# A minibinder against a NifU-like protein: design review

The target was a NifU-like protein from the Terrabacteria group, a member of a family associated with iron–sulfur cluster assembly. Its binding site spanned several helices and the loops beside them.

Target sequence: MSYGNIENLYRQVIMDHYKTPRNKGLKNDDENYINVHIKNPTCGDDITIQVKIKDNIIEDVKHDGTGCSISMSAASVMTETIKGKKTDEALKIMTNYVNMVKGDDFDEELEMGDAMVYQGVSQFPARFKCATIAWKALNKAIEKSKE

Starting binder, 92 residues: GPSNLSPAQWELFQILDARLVPYRRDDDAFFALQDRMMAVLLANPGKSMEELFELLKPEIREFLRSQGVSEEQIEEALQAMQEEVDEARRRQ

Here is the predicted structure of the unmutated complex.
Amino acid sequence: MSYGNIENLYRQVIMDHYKTPRNKGLKNDDENYINVHIKNPTCGDDITIQVKIKDNIIEDVKHDGTGCSISMSAASVMTETIKGKKTDEALKIMTNYVNMVKGDDFDEELEMGDAMVYQGVSQFPARFKCATIAWKALNKAIEKSKE
Amino acid sequence: GPSNLSPAQWELFQILDARLVPYRRDDDAFFALQDRMMAVLLANPGKSMEELFELLKPEIREFLRSQGVSEEQIEEALQAMQEEVDEARRRQ
Repeated sequence: MSYGNIENLYRQVIMDHYKTPRNKGLKNDDENYINVHIKNPTCGDDITIQVKIKDNIIEDVKHDGTGCSISMSAASVMTETIKGKKTDEALKIMTNYVNMVKGDDFDEELEMGDAMVYQGVSQFPARFKCATIAWKALNKAIEKSKE
Repeated sequence: GPSNLSPAQWELFQILDARLVPYRRDDDAFFALQDRMMAVLLANPGKSMEELFELLKPEIREFLRSQGVSEEQIEEALQAMQEEVDEARRRQ
């Protein structure tokens, strides 16, 4: 994507994933899914992430909850970004994403798909937690899978 | 198009979007509010974040009333939004 169009794409990606979320809807009573529930008390975000991990591969990711457009869209984007990846690769992507959203140095060549457009959030520090809550939940799910 | 918001307009939109989450009962009504807020922002290029917030307050009040929010809670919500707008402006 050209730099001149990334701001418009960022807003379009947010609204698309917010209004038409991917991988939304929790799996009931499936023992193979790890459940993580996180609230962000500052902005009222309340999200549940379900992750199915087998042999260190993320086979499926689901989400549901309530929240602002940034947090709900970021959850949808996260599920698409990391589905099918190894857990270690997903954590590398997460670390890179968090650095990008903070405005810190990050690996611009690491493939993050639509998650890349969230670079625009670095202009708005108050939205950092919204943009990262789903990735925090993913990290907890991967940690729980190793117990 | 509607994606032509300035950085300040987009930040204000996101502040209001986040602060309205606790009162979101009807998704269609909430999306309609977002559309009206977007229209107000796009119609008023060049205004400060504070000026834009003042223009948006009537829309926000109407929405909150339609969701059954008391006048006291409406003022509390608007005050919380105002505080975040003030903080955003301090960062410039």

At the start, the binder's first helix lay across the site. Its W10 sat among target Y10, R11, I14 and F124, its Q14 and D17 hydrogen-bonded to target S69, and its V21 rested on the target loop at G67 and C68. The binder's second helix met target Y18 and K19, and its fourth reached target R127.

All structures and binding outcomes described here were computed predictions, not measurements. Each variant was made from, and compared with, the best design up to that point, called the working design.

## E to S at position 11

Following replacement of E with S at position 11, the complex showed impaired predicted binding. Both side chains, in the first helix, lay against target F124, but with serine the neighbouring binder W10 lost its own contact with that ring. New contacts from binder S3 to target N8 and Q12 apparently did not compensate, and E11 was kept.

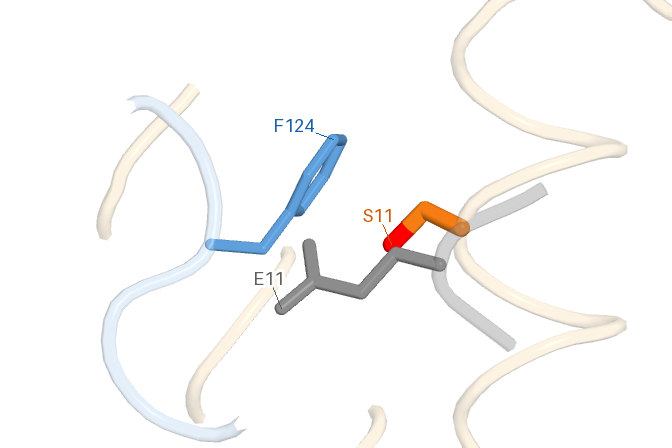
E to S at position 11 beside target F124, with the old side chain gray, the new one orange and the target's residues blue. Here and below, any dashes link polar atoms that lie close in one sampled model; only those that persist from model to model count as bonds in the text.

## V to L at position 21

The change of V to L at position 21 was predicted to be strongly destabilizing for binding. Valine had fitted against target G67 and C68, whereas the leucine variant could not be placed reliably. Leucine's longer, forked side chain may have suited this loop poorly, adding bulk with no means of bonding to the backbone. V21 stayed.

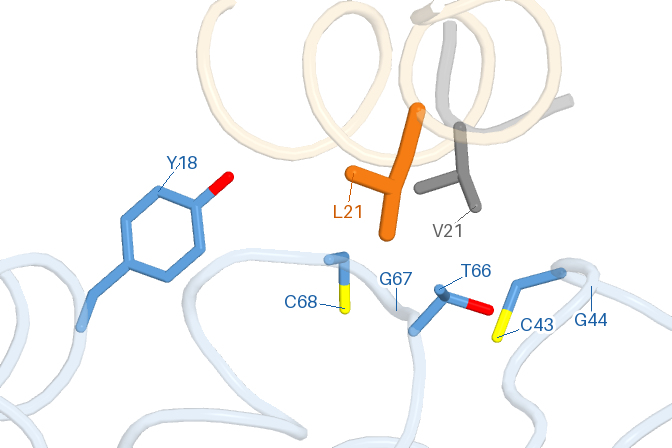
V to L at position 21, laid onto the earlier pose, with target Y18, C43, G44, T66, G67 and C68.

## R to Q at position 91

The replacement of R with Q at position 91 reduced predicted affinity for the target. This fourth-helix arginine had only grazed target Q123 and P125, yet the binding arrangement became uncertain without it. Such light contacts did not explain the loss, and the working design was unchanged.

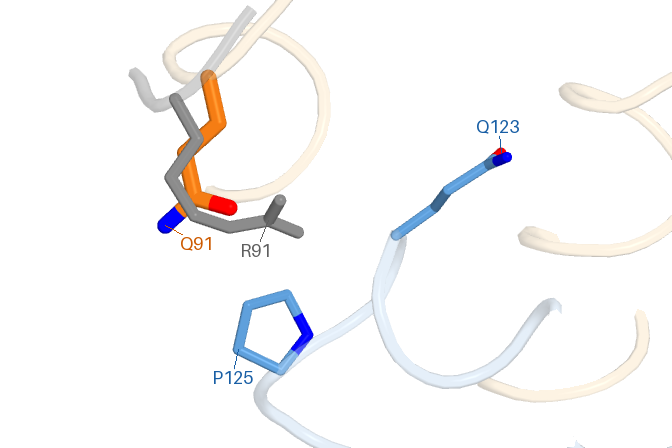
R to Q at position 91, with target Q123 and P125.

## L to Q at position 5, W to D at position 10, R to M at position 91

With L to Q at position 5, W to D at position 10 and R to M at position 91, the binder's modelled hold was far looser. No dependable pose emerged. Binder W10 had packed broadly and hydrogen-bonded to target Y10, so a small, charged aspartate was a plausible cause. However, binder L5, whose backbone had bonded to target R11, and the lightly engaged R91 changed too, so blame could not be assigned. All three replacements were dropped.

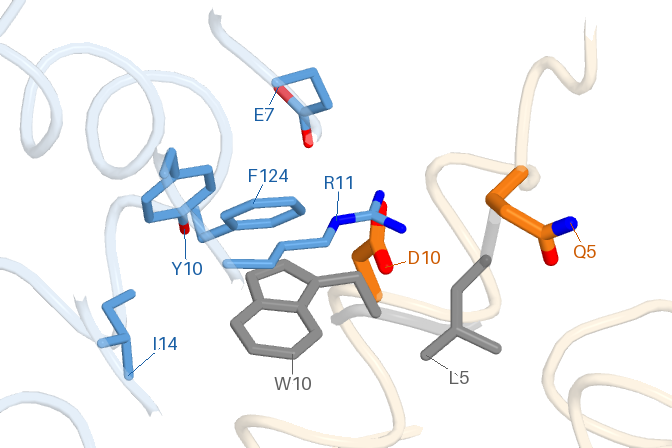
W to D at position 10 and L to Q at position 5, laid onto the earlier pose, with target E7, Y10, R11, I14 and F124.

## I to Q at position 15

Built from the working design, the variant with I to Q at position 15 was predicted to be the weaker binder. I15, in the binder's first helix, had made only glancing contact with target R127, too little to explain why the glutamine variant lacked a well-defined pose. Isoleucine was retained.

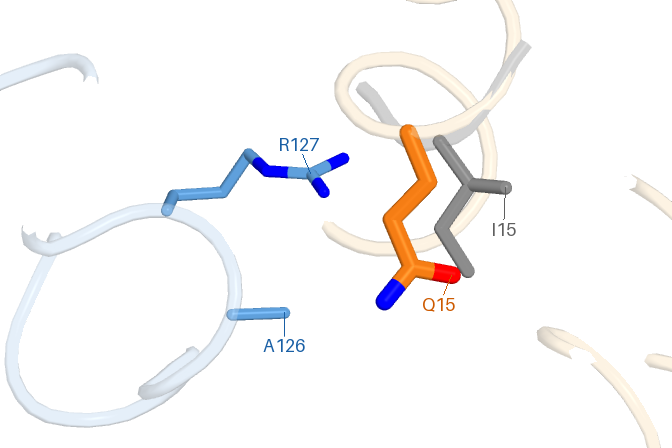
I to Q at position 15, laid onto the earlier pose, with target A126 and R127.

## L to K at position 5

The binder carrying L to K at position 5 underperformed the working design in predicted binding. This loop position lost its backbone hydrogen bond to target R11, and the lysine found no lasting partner. The binder shifted, separating its W10 from target R11 and breaking the bond between its R24 and target G67. A new positive charge near the target arginine may have been unfavorable. L5 remained.

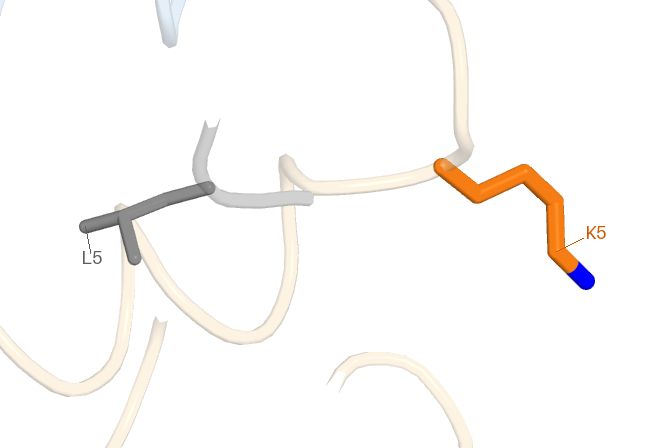
L to K at position 5, with the old binder laid onto the new pose and no target residue near enough to draw.

## E to Q at position 84

After the change of E to Q at position 84, modelled binding was impaired. E84, in the binder's fourth helix, had formed a salt bridge with target R127, and the variant had no trustworthy placement. Because glutamine keeps roughly the shape of glutamate but lacks its charge, the result suggested that the charge mattered. E84 was kept.

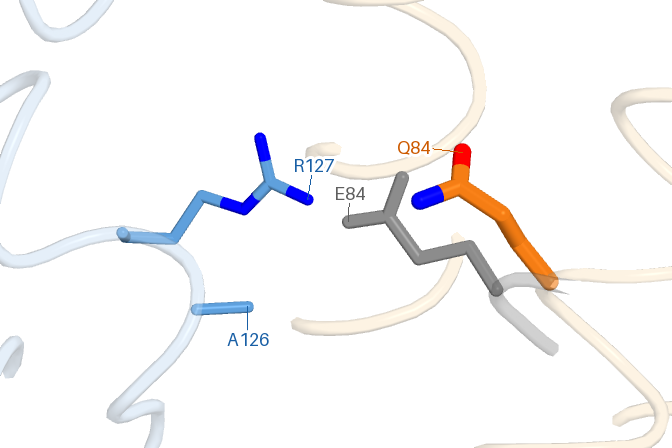
E to Q at position 84, with target A126 and R127.

## Q to W at position 34

For Q to W at position 34, the computed verdict was destabilizing for binding. The second-helix glutamine had rested on target Y18, while tryptophan lay against target I14 and M15 in a shifted pose. Binder N4 and M38 gained contacts with target G4 and R11, respectively, but binder L5 lost its bond to target R11 and binder D17 left target C68. Accommodating the large ring seemed to cost more than it returned, and the variant was set aside.

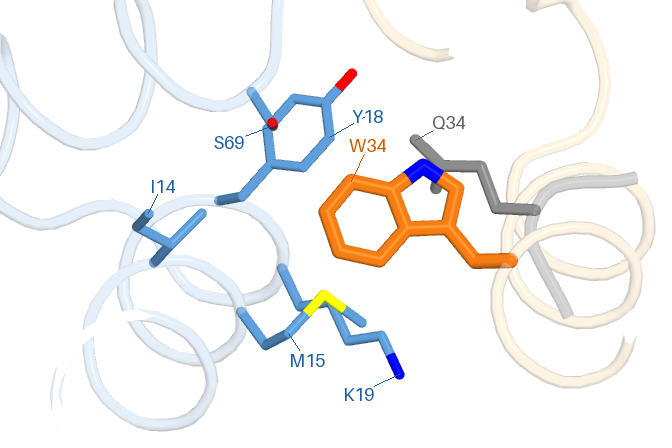
Q to W at position 34, with target I14, M15, Y18, K19 and S69.

## N to Y at position 4, R to M at position 19, R to I at position 91

Together, N to Y at position 4, R to M at position 19 and R to I at position 91 sharply reduced predicted affinity. Binder N4 had no consistent partner, and binder R19 and R91 had only skimmed the target, the former at T42. These sparse contacts did not account for the variant's unresolved pose, and none of the replacements was carried forward.

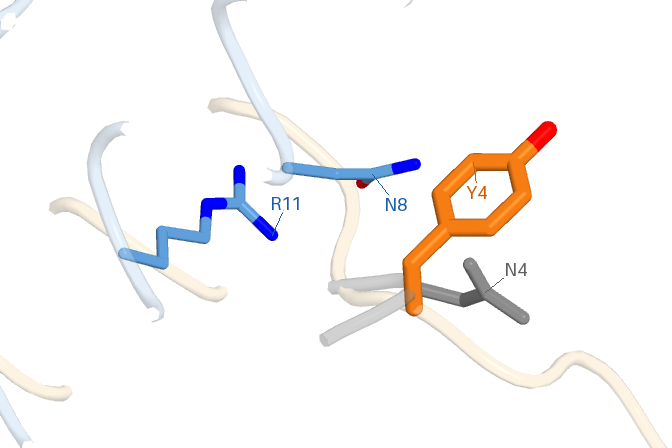
N to Y at position 4, laid onto the earlier pose, with target N8 and R11.

## I to A at position 15

Changing I to A at position 15 loosened the binder's predicted hold. As with glutamine, the marginal contact with target R127 gave way to an uncertain pose. Since both a polar and a small residue fared worse, isoleucine's hydrophobic bulk may have supported the binder's own structure. I15 again stayed.

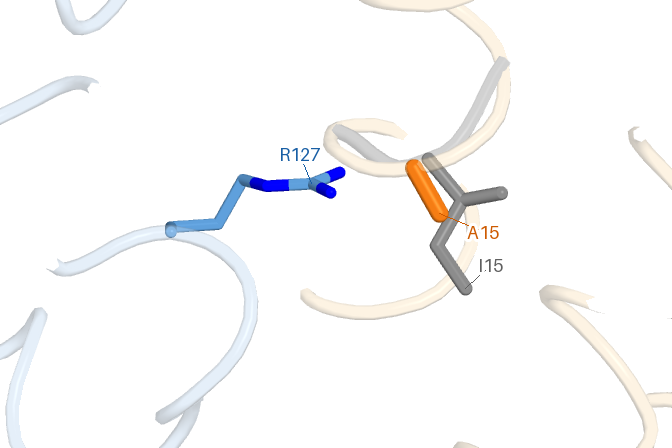
I to A at position 15, laid onto the earlier pose, with target R127.

## V to H at position 21

The variant with V to H at position 21 was predicted to be a stronger binder than the working design. Histidine preserved the packing against target G67 and C68, extended it to G44, and hydrogen-bonded to the backbone of C43 and C68. Elsewhere, binder W10 gained contact with target M15, while binder R24 lost its bond to target G67.

A flat, polar ring could apparently both fit between these target loops and satisfy their backbone groups, whereas valine and leucine offered only hydrocarbon. This variant became the working design.

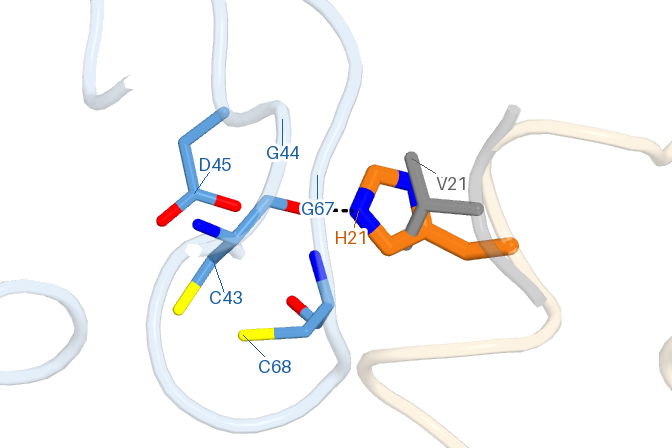
V to H at position 21, with target C43, G44, D45, G67 and C68.

## M to R at position 38

Carrying M to R at position 38, the binder fell short of the new working design in modelled binding. Neither side chain at this second-helix position engaged the target consistently, so the contacts offered no explanation. M38 was retained.

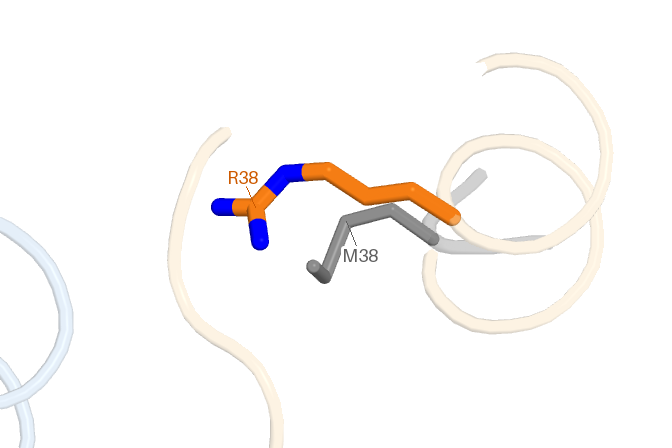
M to R at position 38, with no target residue near enough to draw.

## P to T at position 7, H to N at position 21, E to W at position 84

Following P to T at position 7, H to N at position 21 and E to W at position 84, predicted binding was severely impaired. The variant found no convincing position on the target. Binder P7 had merely brushed target R11 and F124, but H21 had bonded to the target backbone and E84 had paired with target R127. Asparagine, though polar, lacks histidine's ring, and tryptophan cannot form a salt bridge. Either loss could have contributed, and the whole set was discarded.

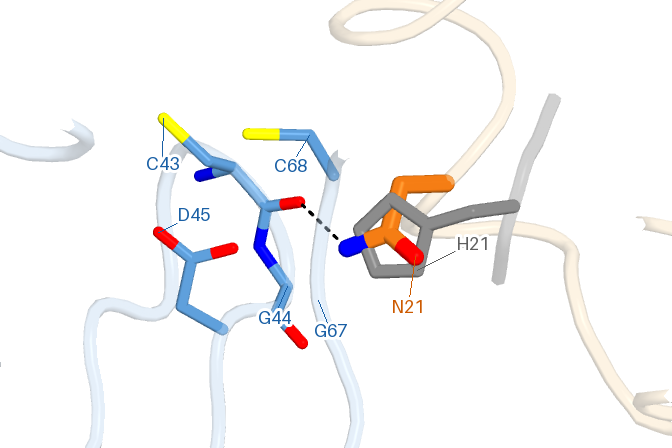
H to N at position 21, with target C43, G44, D45, G67 and C68.

## P to R at position 22

The change of P to R at position 22 was computed to be destabilizing for binding. The first-helix proline had scarcely reached target C43, whereas arginine hydrogen-bonded to the backbone of target T42 and C43. Binder W10 also traded packing on target M15 for Y10. The added bonds may not have repaid the cost of restraining a long, well-hydrated side chain. The working design kept P22.

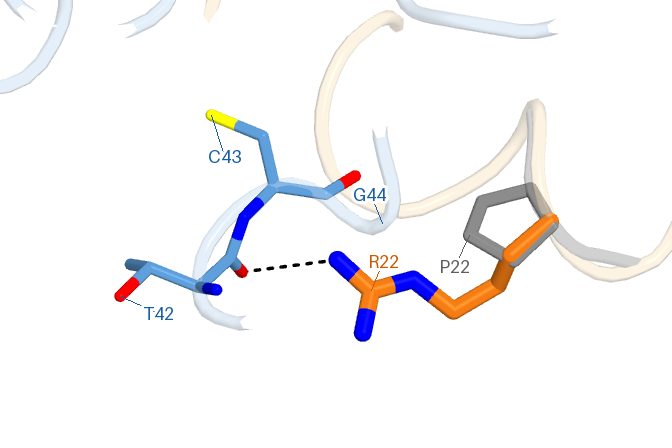
P to R at position 22, with target T42, C43 and G44.

## H to D at position 21, F to M at position 30, Q to M at position 34

The combination of H to D at position 21, F to M at position 30 and Q to M at position 34 greatly reduced expected affinity. It removed the histidine from the target loops and altered two binder residues at target Y18: F30, which had touched it lightly, and Q34, which by then both packed against it and hydrogen-bonded to it. With no reliable pose and both regions changed, the effects could not be separated. The variant was not kept.

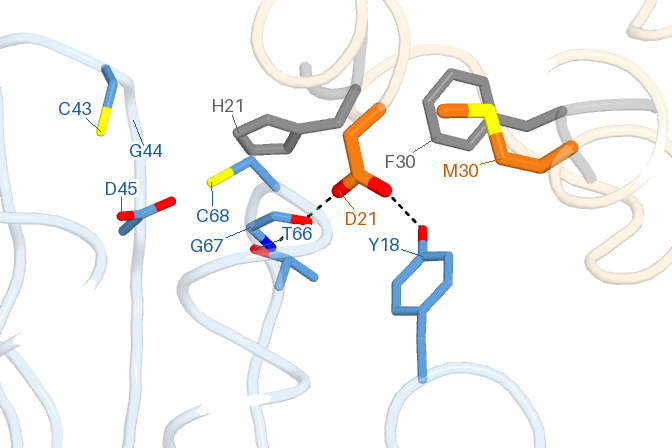
H to D at position 21 and F to M at position 30, with target Y18, C43, G44, D45, T66, G67 and C68.

## Q to F at position 14, P to R at position 22, F to H at position 30

With Q to F at position 14, P to R at position 22 and F to H at position 30, the binder's predicted hold was far tighter. Binder Q14 had bonded to target S69 and packed against I70. Phenylalanine gave up that bond but contacted target I6, I14, I70 and R127, with a backbone hydrogen bond to R127, suggesting that this isoleucine-rich patch suited a hydrophobic ring.

Binder H30 turned a faint contact with target Y18 into packing and a hydrogen bond, while binder R22 only skirted target P41 to G44. The pose shifted: binder W10 moved from target R11 and M15 to I6, E7 and Y10, and binder L5 lost its bond to target R11. The contacts pointed toward F14 and H30, but neither was tested alone. All three replacements were carried forward.

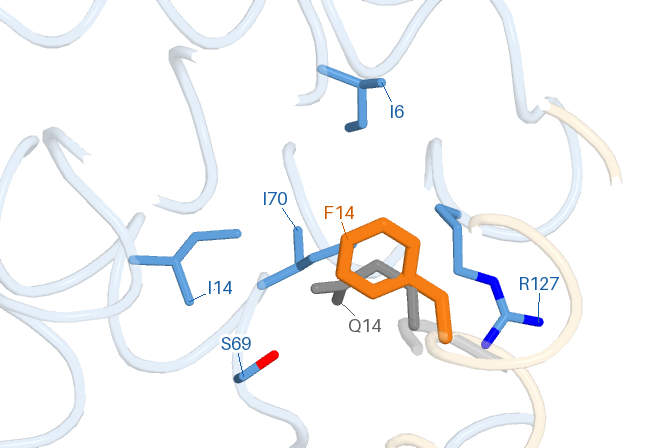
Q to F at position 14, with target I6, I14, S69, I70 and R127.

## The final design and what the target favored

The best design overall combined Q to F at position 14, V to H at position 21, P to R at position 22 and F to H at position 30. It was predicted to bind far better than the start, with a confidently modelled interface.

Final sequence: GPSNLSPAQWELFFILDARLHRYRRDDDAHFALQDRMMAVLLANPGKSMEELFELLKPEIREFLRSQGVSEEQIEEALQAMQEEVDEARRRQ

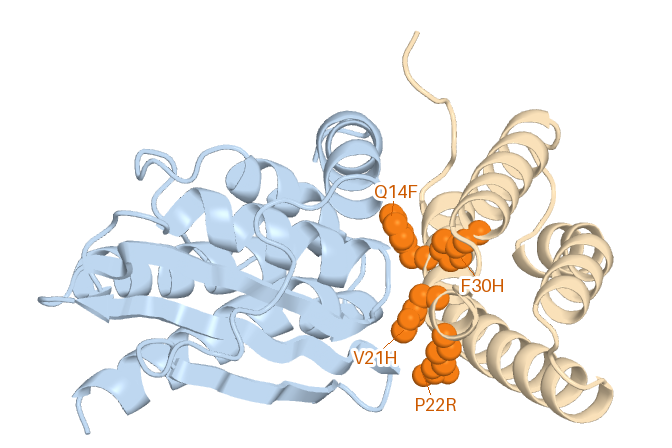
The whole final complex, with the target pale blue, the binder pale orange and the side chains that differ from the start as orange spheres.

The predictions favored a first helix with aromatic residues followed by polar ones. Binder W10, F13 and F14 covered the target surface formed by I6, Y10, I14, I70 and F124. Binder D17 hydrogen-bonded to target S69, and H21 bonded to the target backbone, finally at C43 and G67. Histidine at position 21 was the only gain isolated by a single replacement. Beyond that helix, the favored design met target Y18 with a hydrogen-bonding ring at binder position 30 and packing from binder R24 and F31, and paired target R127 with a negative charge at position 84.

The predictions argued against leucine at binder position 21, tryptophan at 34, lysine at 5, serine at 11 and neutralizing E84. Arginine at 22 was unfavorable alone, despite its place in the final design. They also favored keeping binder I15, M38 and R91, where every replacement tried weakened modelled binding even though those residues had little or no contact with the target at the time.